# Shaping a minibinder against a GAF domain

A phenylalanine on one of the target's strands offers its aromatic ring to the binder, with valines and a proline nearby. The target is a GAF domain-containing protein from Desulfuromonas sp., and the binder is a helical minibinder of 72 residues.

Target sequence: MATLRDYCAQLDQHLSSIADPQERIATAAKSLAKVFRVREDEVALFKLKDETVLNFLWPLKLQKVGFIPLNSHDSLAARTVRENQAFLHNDFSSARHTGVFEIVHLEKGKGKPQPIQKILSAPLTAQQDAYGAVQISRKGESDTADIPNFSDQDLEQLKVLCGVIEKHIHS

Starting binder: MAMTAEEFEEEVRELMEKLPEDFREVQSEEIERYLEDNDFENAILLLAEGPDEYEEAYALLAEQARELIRNR

Folding the sequences together gives this model.
Amino acid sequence: MATLRDYCAQLDQHLSSIADPQERIATAAKSLAKVFRVREDEVALFKLKDETVLNFLWPLKLQKVGFIPLNSHDSLAARTVRENQAFLHNDFSSARHTGVFEIVHLEKGKGKPQPIQKILSAPLTAQQDAYGAVQISRKGESDTADIPNFSDQDLEQLKVLCGVIEKHIHS
Amino acid sequence: MAMTAEEFEEEVRELMEKLPEDFREVQSEEIERYLEDNDFENAILLLAEGPDEYEEAYALLAEQARELIRNR
Repeated sequence: MATLRDYCAQLDQHLSSIADPQERIATAAKSLAKVFRVREDEVALFKLKDETVLNFLWPLKLQKVGFIPLNSHDSLAARTVRENQAFLHNDFSSARHTGVFEIVHLEKGKGKPQPIQKILSAPLTAQQDAYGAVQISRKGESDTADIPNFSDQDLEQLKVLCGVIEKHIHS
Repeated sequence: MAMTAEEFEEEVRELMEKLPEDFREVQSEEIERYLEDNDFENAILLLAEGPDEYEEAYALLAEQARELIRNR
């Protein structure tokens, strides 16, 4: 079985070989989904624009209409970037939350809409500053879903993978 | 050109009038609540759940909302 180090080397090489920025974004998102065994719509990639808003790079449906103000107090993605810090929450839907839930659901009519139950959030950095973020989530029914927790090891794995991805998305 | 918050809200309401009645009946109250709170990102996110034929209009309003945020 390949180690995380070996997987990161393969991912780095693969992303380096892709000329199209949109294909790099999709490849990164799909690789994350595979590693964490989540659906592709349970991965989000964000990039900071003009030091004021986070735009969605992934899922593609949100690229044009989805954004989060950097100063949002209710957004885990904004907090991740402002604090340049990773977070893990295994009870994300059980507390009161606002419409700044990063990706509650935007694709009407594509399967059942389900809230985010568990989430990892980690920054993408360049020159020691966060320029974006990655989120991995597990969605499920809001009241009694038996969805596995993310562990501290999962968060550390995400941080390592972000160290690879951040080199290829910033441009 | 950047628009004012009031102009933005007017544009959102104008687009809402073009959307199907069943969408408006379900969503308009919450969209108005977001607009009242100056929560433009969530107003647009909810609006964009409407028919795909208006995707360009949603994207233009999203750009204007981003500009409003940049300027506050």

Nothing here is measured in a lab: structures and outcomes alike come from computer prediction. Each step is compared with the reference, the best design so far. At the start, the binder's third and fourth helices both rest against that phenylalanine, the target's Phe67.

## Step 1. Binder positions 40 and 45

Q: With lysine in place of Phe40 and aspartate in place of Leu45, where does predicted binding land relative to the reference?

A: Far below it, with no reliable bound arrangement. In the third helix, Phe40 grazes the target's Phe67 and Leu45 rests against the target's Leu106. Charges are probably costly beside these oily groups, though either change could be responsible.

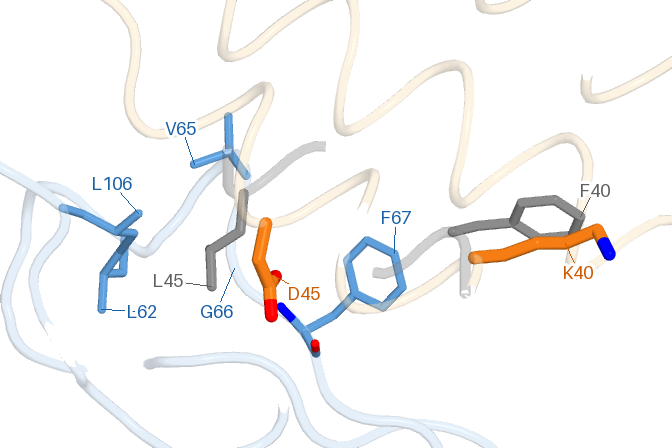
Lysine at 40 and aspartate at 45, laid onto the earlier pose near the target's Phe67 and Leu106, with old side chains gray, new ones orange and target residues blue. Each close-up shows one of several predicted models, with close polar atoms joined by dashes; the text follows the consensus of the predictions, so the two can differ.

## Step 2. Binder positions 45 and 62

Q: Is binding predicted to rise with alanine in place of Leu45 and glutamate in place of Ala62?

A: No, it stays about flat. Position 45 trades the target's Leu106 for a light touch on Val53, while position 62, in the fourth helix, loses the target's Val65 and Phe67. The binder sits differently, so the tie says little about either change in the original pose. Neither is kept.

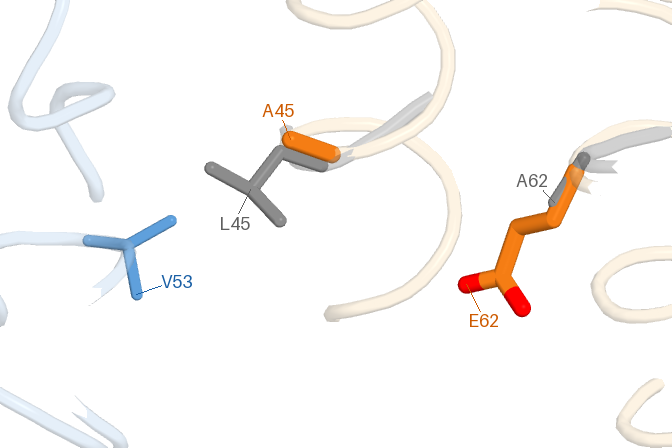
Alanine at 45 and glutamate at 62 with the target's Val53, the old binder laid onto the new pose.

## Step 3. Binder position 41

Q: In which direction does lysine in place of Glu41 push predicted binding?

A: Sharply downward, and the binder finds no convincing placement. Glu41, in the third helix, lies against the target's Phe67 and Pro69. The charge reversal may matter, but Glu41 has no salt bridge to the target, so the contacts do not explain a loss this large.

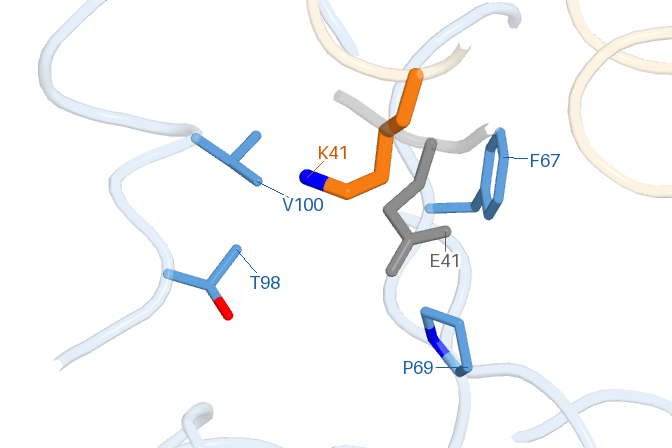
Lysine at 41 with the target's Phe67, Pro69, Thr98 and Val100.

## Step 4. Binder positions 44, 45 and 66

Q: With valine in place of Ile44, aspartate in place of Leu45 and lysine in place of Arg66, how does predicted binding stack up against the reference?

A: Far behind it, without a dependable pose. In the reference, Ile44 brushes the target's Val65, Leu45 meets its Leu106, and Arg66 lies over its Val53 and Phe67. Aspartate at 45, shared with step 1, is a suspect but is not isolated.

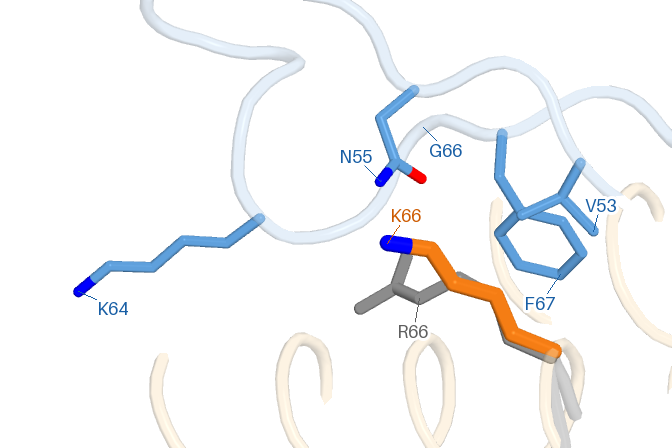
Lysine at 66, laid onto the earlier pose by the target's Val53, Asn55 and Phe67.

## Step 5. Binder positions 23, 44 and 49

Q: Where does predicted binding land with glycine in place of Phe23, leucine in place of Ile44 and lysine in place of Glu49?

A: Far below the reference, with the placement uncertain. Glu49, in the third helix, skims the target's His105, Leu106 and Lys108, where another positive charge might be repelled. Phe23 makes no lasting target contact, but glycine could loosen the binder's second helix. Ile44 only grazes the target's Val65. These effects cannot be separated.

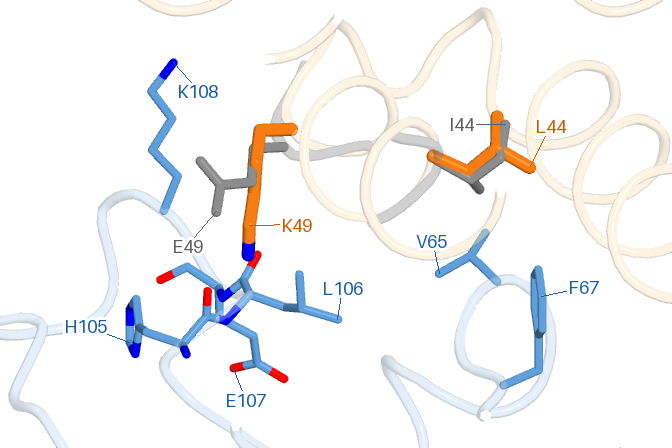
Lysine at 49 and leucine at 44, laid onto the earlier pose near the target's Val65, His105 and Lys108.

## Step 6. Binder positions 23, 55 and 62

Q: Does predicted binding rise with leucine in place of Phe23, glutamine in place of Glu55 and proline in place of Ala62?

A: No, it falls steeply, and no trustworthy pose emerges. Of these residues, only Ala62 consistently meets the target, at Val65 and Phe67. Proline lacks the backbone hydrogen a helix needs and may distort the fourth helix, although the other changes could contribute.

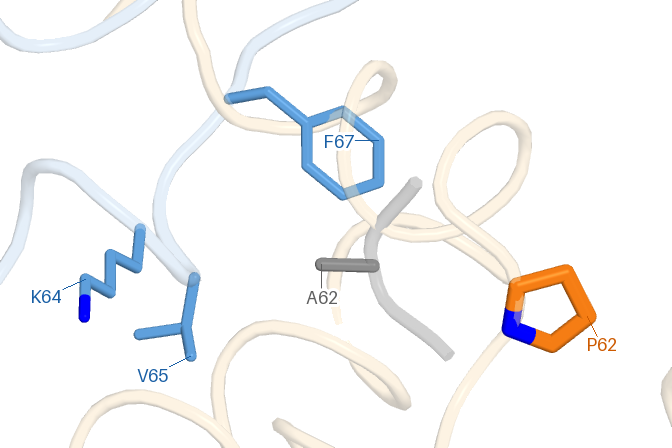
Proline at 62, laid onto the earlier pose beside the target's Lys64, Val65 and Phe67.

## Step 7. Binder positions 26 and 45

Q: In which direction do glutamate in place of Val26 and methionine in place of Leu45 push predicted binding?

A: Upward. Where leucine meets the target's Leu106, methionine reaches its Leu62, Val65, Val100 and Ile103. The binder's Glu41 also gains the target's Val100. A flexible, nonpolar chain plausibly suits this oily patch. Position 26, in the second helix, stays off the interface, but an indirect contribution is possible. Both changes enter the reference.

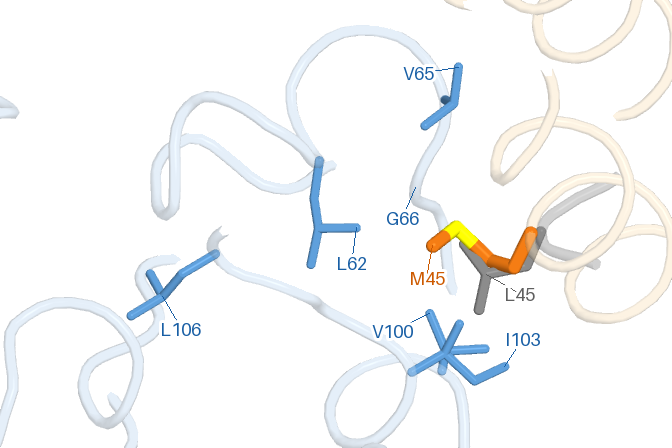
Methionine at 45 among the target's Leu62, Val65, Val100, Ile103 and Leu106.

## Step 8. Binder position 66

Q: With only lysine in place of Arg66, how does predicted binding stack up against the reference?

A: Ahead of it. Both side chains extend from the fourth helix across the target's Val53 and Phe67. Arginine hydrogen-bonds to the backbone of the target's Lys64, whereas lysine bonds to its Asn55. That new partner may explain the gain. Lysine is carried forward.

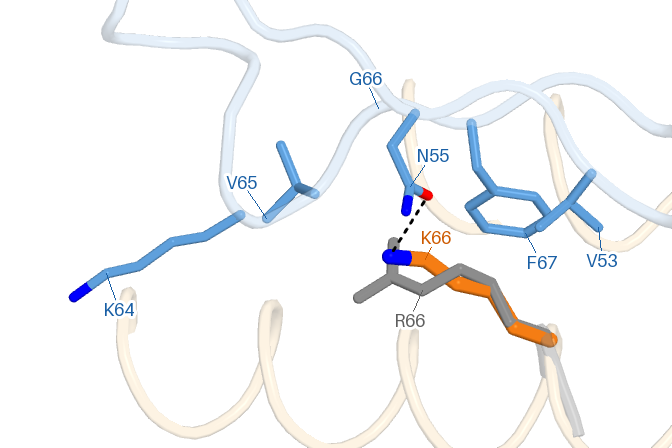
Lysine at 66 with the target's Val53, Asn55, Lys64 and Phe67.

## Step 9. Binder positions 41 and 46

Q: Where does predicted binding land with leucine in place of Glu41 and asparagine in place of Leu46?

A: Far below the reference, with no credible docked arrangement. Glu41 lies against the target's Phe67, Pro69 and Val100, and Leu46, also in the third helix, grazes its Ile103. Leucine might seem suited to position 41, yet this pair fares as poorly as lysine does there. Polar asparagine at 46 could also be responsible.

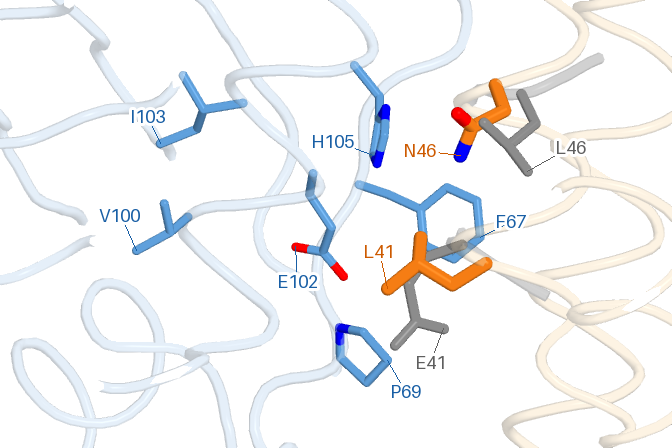
Leucine at 41 and asparagine at 46 near the target's Phe67, Pro69, Val100 and Ile103.

## Step 10. Binder position 70

Q: Is binding predicted to rise with proline in place of Arg70?

A: No, it falls. Arg70, near the end of the fourth helix, forms a salt bridge with the target's Asp50, and proline keeps no steady hold on the target. The lost charge pair is a likely cause, perhaps along with a disturbed helix.

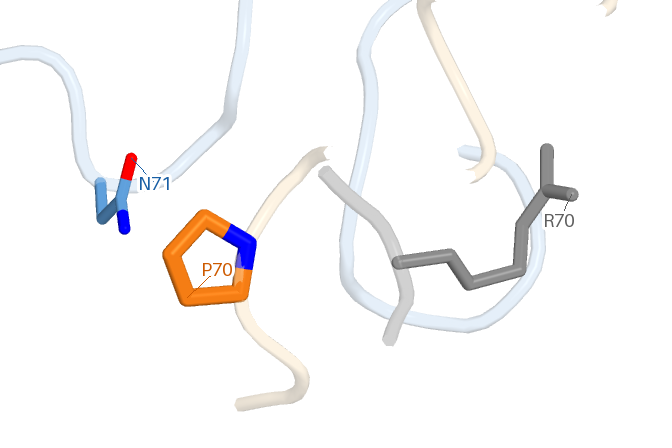
Proline at 70 with the target's Asn71, the old binder laid onto the new pose.

## Step 11. Binder positions 44 and 49

Q: In which direction do serine in place of Ile44 and aspartate in place of Glu49 push predicted binding?

A: Downward, despite new polar contacts. Glu49 only skims the target's Ile103, while aspartate forms a salt bridge with its Lys61, touches Val104 and hydrogen-bonds to the side chain and backbone of His105. Serine lightly touches the target's Val65 and Phe67. The binder's Met45 trades the target's Val65 for Phe101, and its Ile69 loses the target's Val53. Losing nonpolar bulk at 44 may outweigh the new bonds.

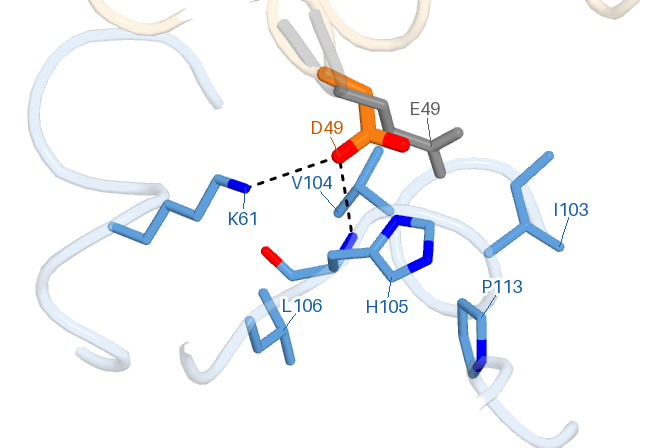
Aspartate at 49 with the target's Lys61, Val104 and His105.

## Step 12. Binder positions 27, 49 and 69

Q: With histidine in place of Gln27, aspartate in place of Glu49 and valine in place of Ile69, how does predicted binding stack up against the reference?

A: Ahead of it. Aspartate again touches the target's Val104 and bonds to the side chain and backbone of its His105. Valine, in the fourth helix, keeps the target's Phe67 and Pro69 but gives up Val53. Position 27 stays off the interface. The binder's Met45 gains the target's Gly66 and Phe101 while losing Val65, and its Ala62 leaves Phe67.

The His105 bonds may help when the binder retains Ile44, but no change is isolated. All three enter the reference.

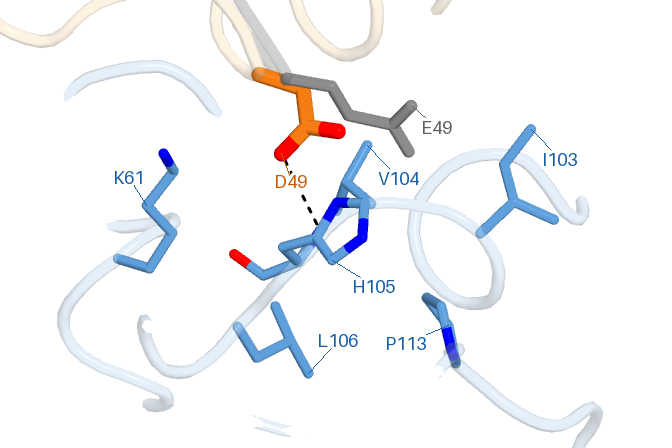
Aspartate at 49 beside the target's Ile103, Val104 and His105.

## Step 13. Binder position 66

Q: Where does predicted binding land with arginine in place of Lys66?

A: On par with the reference, so lysine stays. This time arginine keeps the target's Asn55 and Phe67 and adds a bond to its Lys64 backbone. The binder's Ala59 also meets the target's Lys64. Read with step 8, this suggests that reaching Asn55 matters more than which basic residue does it.

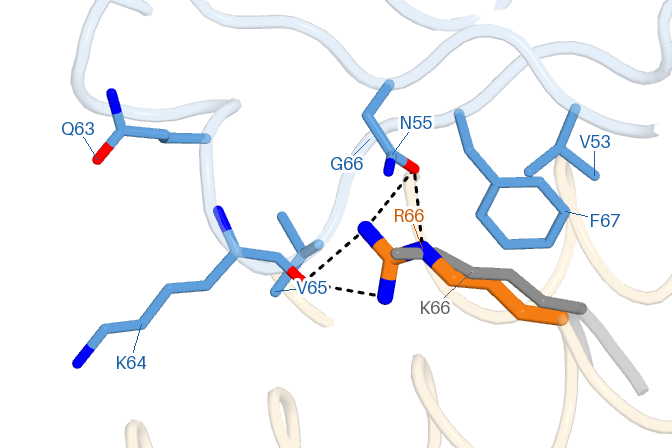
Arginine at 66 with the target's Asn55, Lys64 and Phe67.

## Step 14. Binder position 69

Q: Does predicted binding rise with threonine in place of Val69?

A: No, it falls, although both residues touch the target's Phe67 and Pro69. Threonine has nearly valine's shape, with a hydroxyl replacing a methyl. That polar group is probably a poor match for these nonpolar rings.

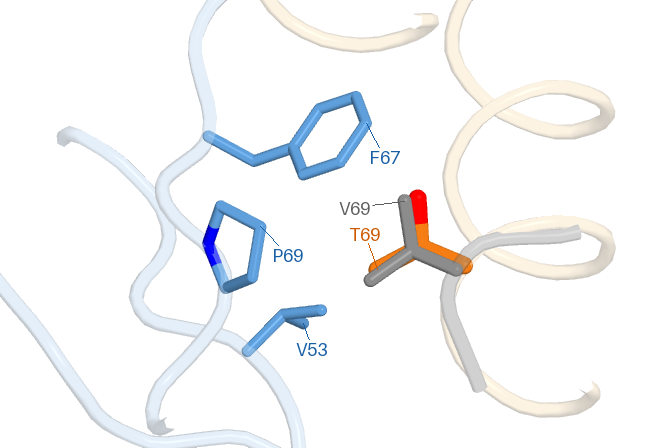
Threonine at 69 with the target's Val53, Phe67 and Pro69.

## Step 15. Binder position 42

Q: In which direction does isoleucine in place of Asn42 push predicted binding?

A: Downward. Asn42, in the third helix, rests against the target's Val100. Isoleucine loses that contact, and the binder's Met45 loses the target's Phe101. Fit seems to count for more here than oiliness.

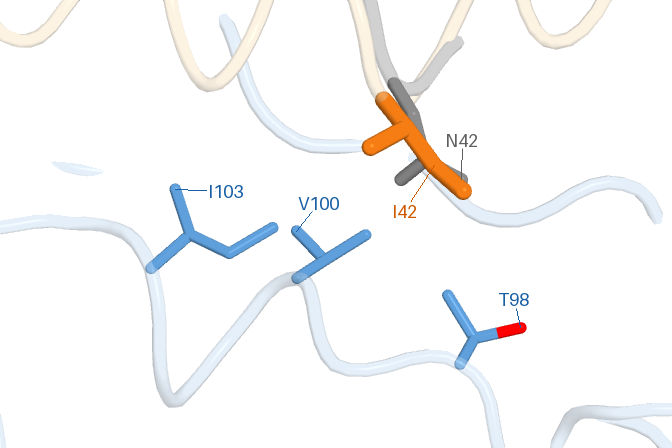
Isoleucine at 42 near the target's Thr98, Val100 and Ile103.

## Step 16. Binder position 34

Q: With isoleucine in place of Tyr34, how does predicted binding stack up against the reference?

A: Far behind it. Tyr34 reaches from the second helix to the target's Val100. Isoleucine does not, and the binder's Asn42 loses Val100 too. The binder's Ile44 and Met45 gain the target's Val65, evidently without compensating. The large ring may both cover Val100 and support neighbouring side chains.

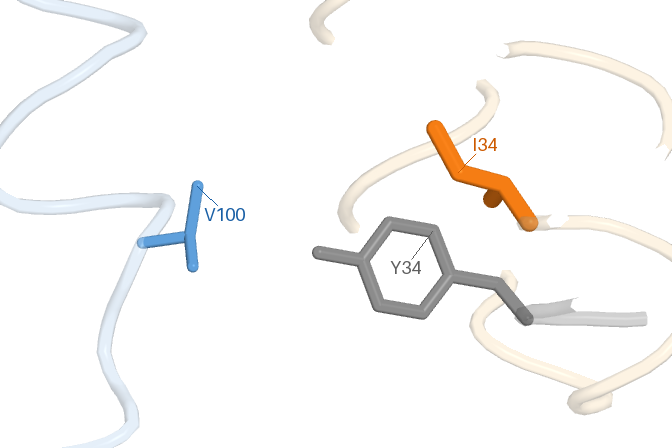
Isoleucine at 34 with the target's Val100.

## The resulting design

The best design comes from step 12 and carries Glu26, His27, Met45, Asp49, Lys66 and Val69. It is predicted to bind far better than the start, with a confidently modelled interface.

Final binder: MAMTAEEFEEEVRELMEKLPEDFREEHSEEIERYLEDNDFENAIMLLADGPDEYEEAYALLAEQAKELVRNR

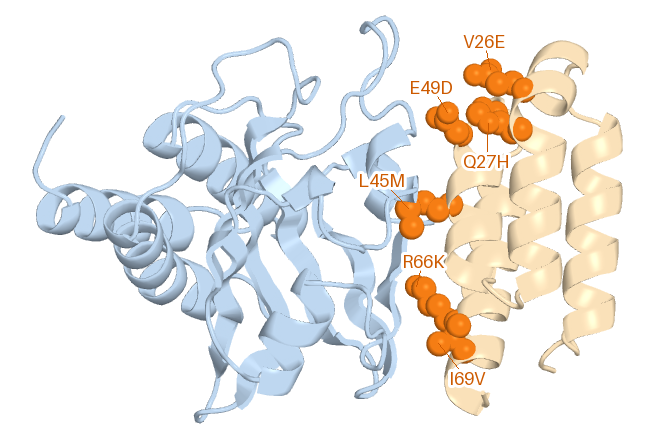
The whole final complex, with the target pale blue, the binder pale orange and the side chains that differ from the start as orange spheres.

## What this target wants

The predictions favor covering two nonpolar areas. Around the target's Val65, Phe67 and Pro69, the binder uses small alanines at 48, 62 and 65, glutamate at 41 and nonpolar valine at 69. Around the target's Leu62, Val100, Phe101 and Ile103, it uses flexible Met45, aromatic Tyr34, compact Asn42 and Leu46.

At the edges, the predictions favor polar partners: lysine or arginine at 66 reaching the target's Asn55, and Arg70 pairing with its Asp50. The binder's Asp49 bonds to the target's His105 and its Asp52 pairs with Lys108, though neither is tested alone.

The predictions argue directly against isoleucine at binder positions 34 or 42, lysine at 41, threonine at 69 and proline at 70. Aspartate at 45, serine at 44, lysine at 49 and proline at 62 also warrant caution, but each appears only alongside other changes.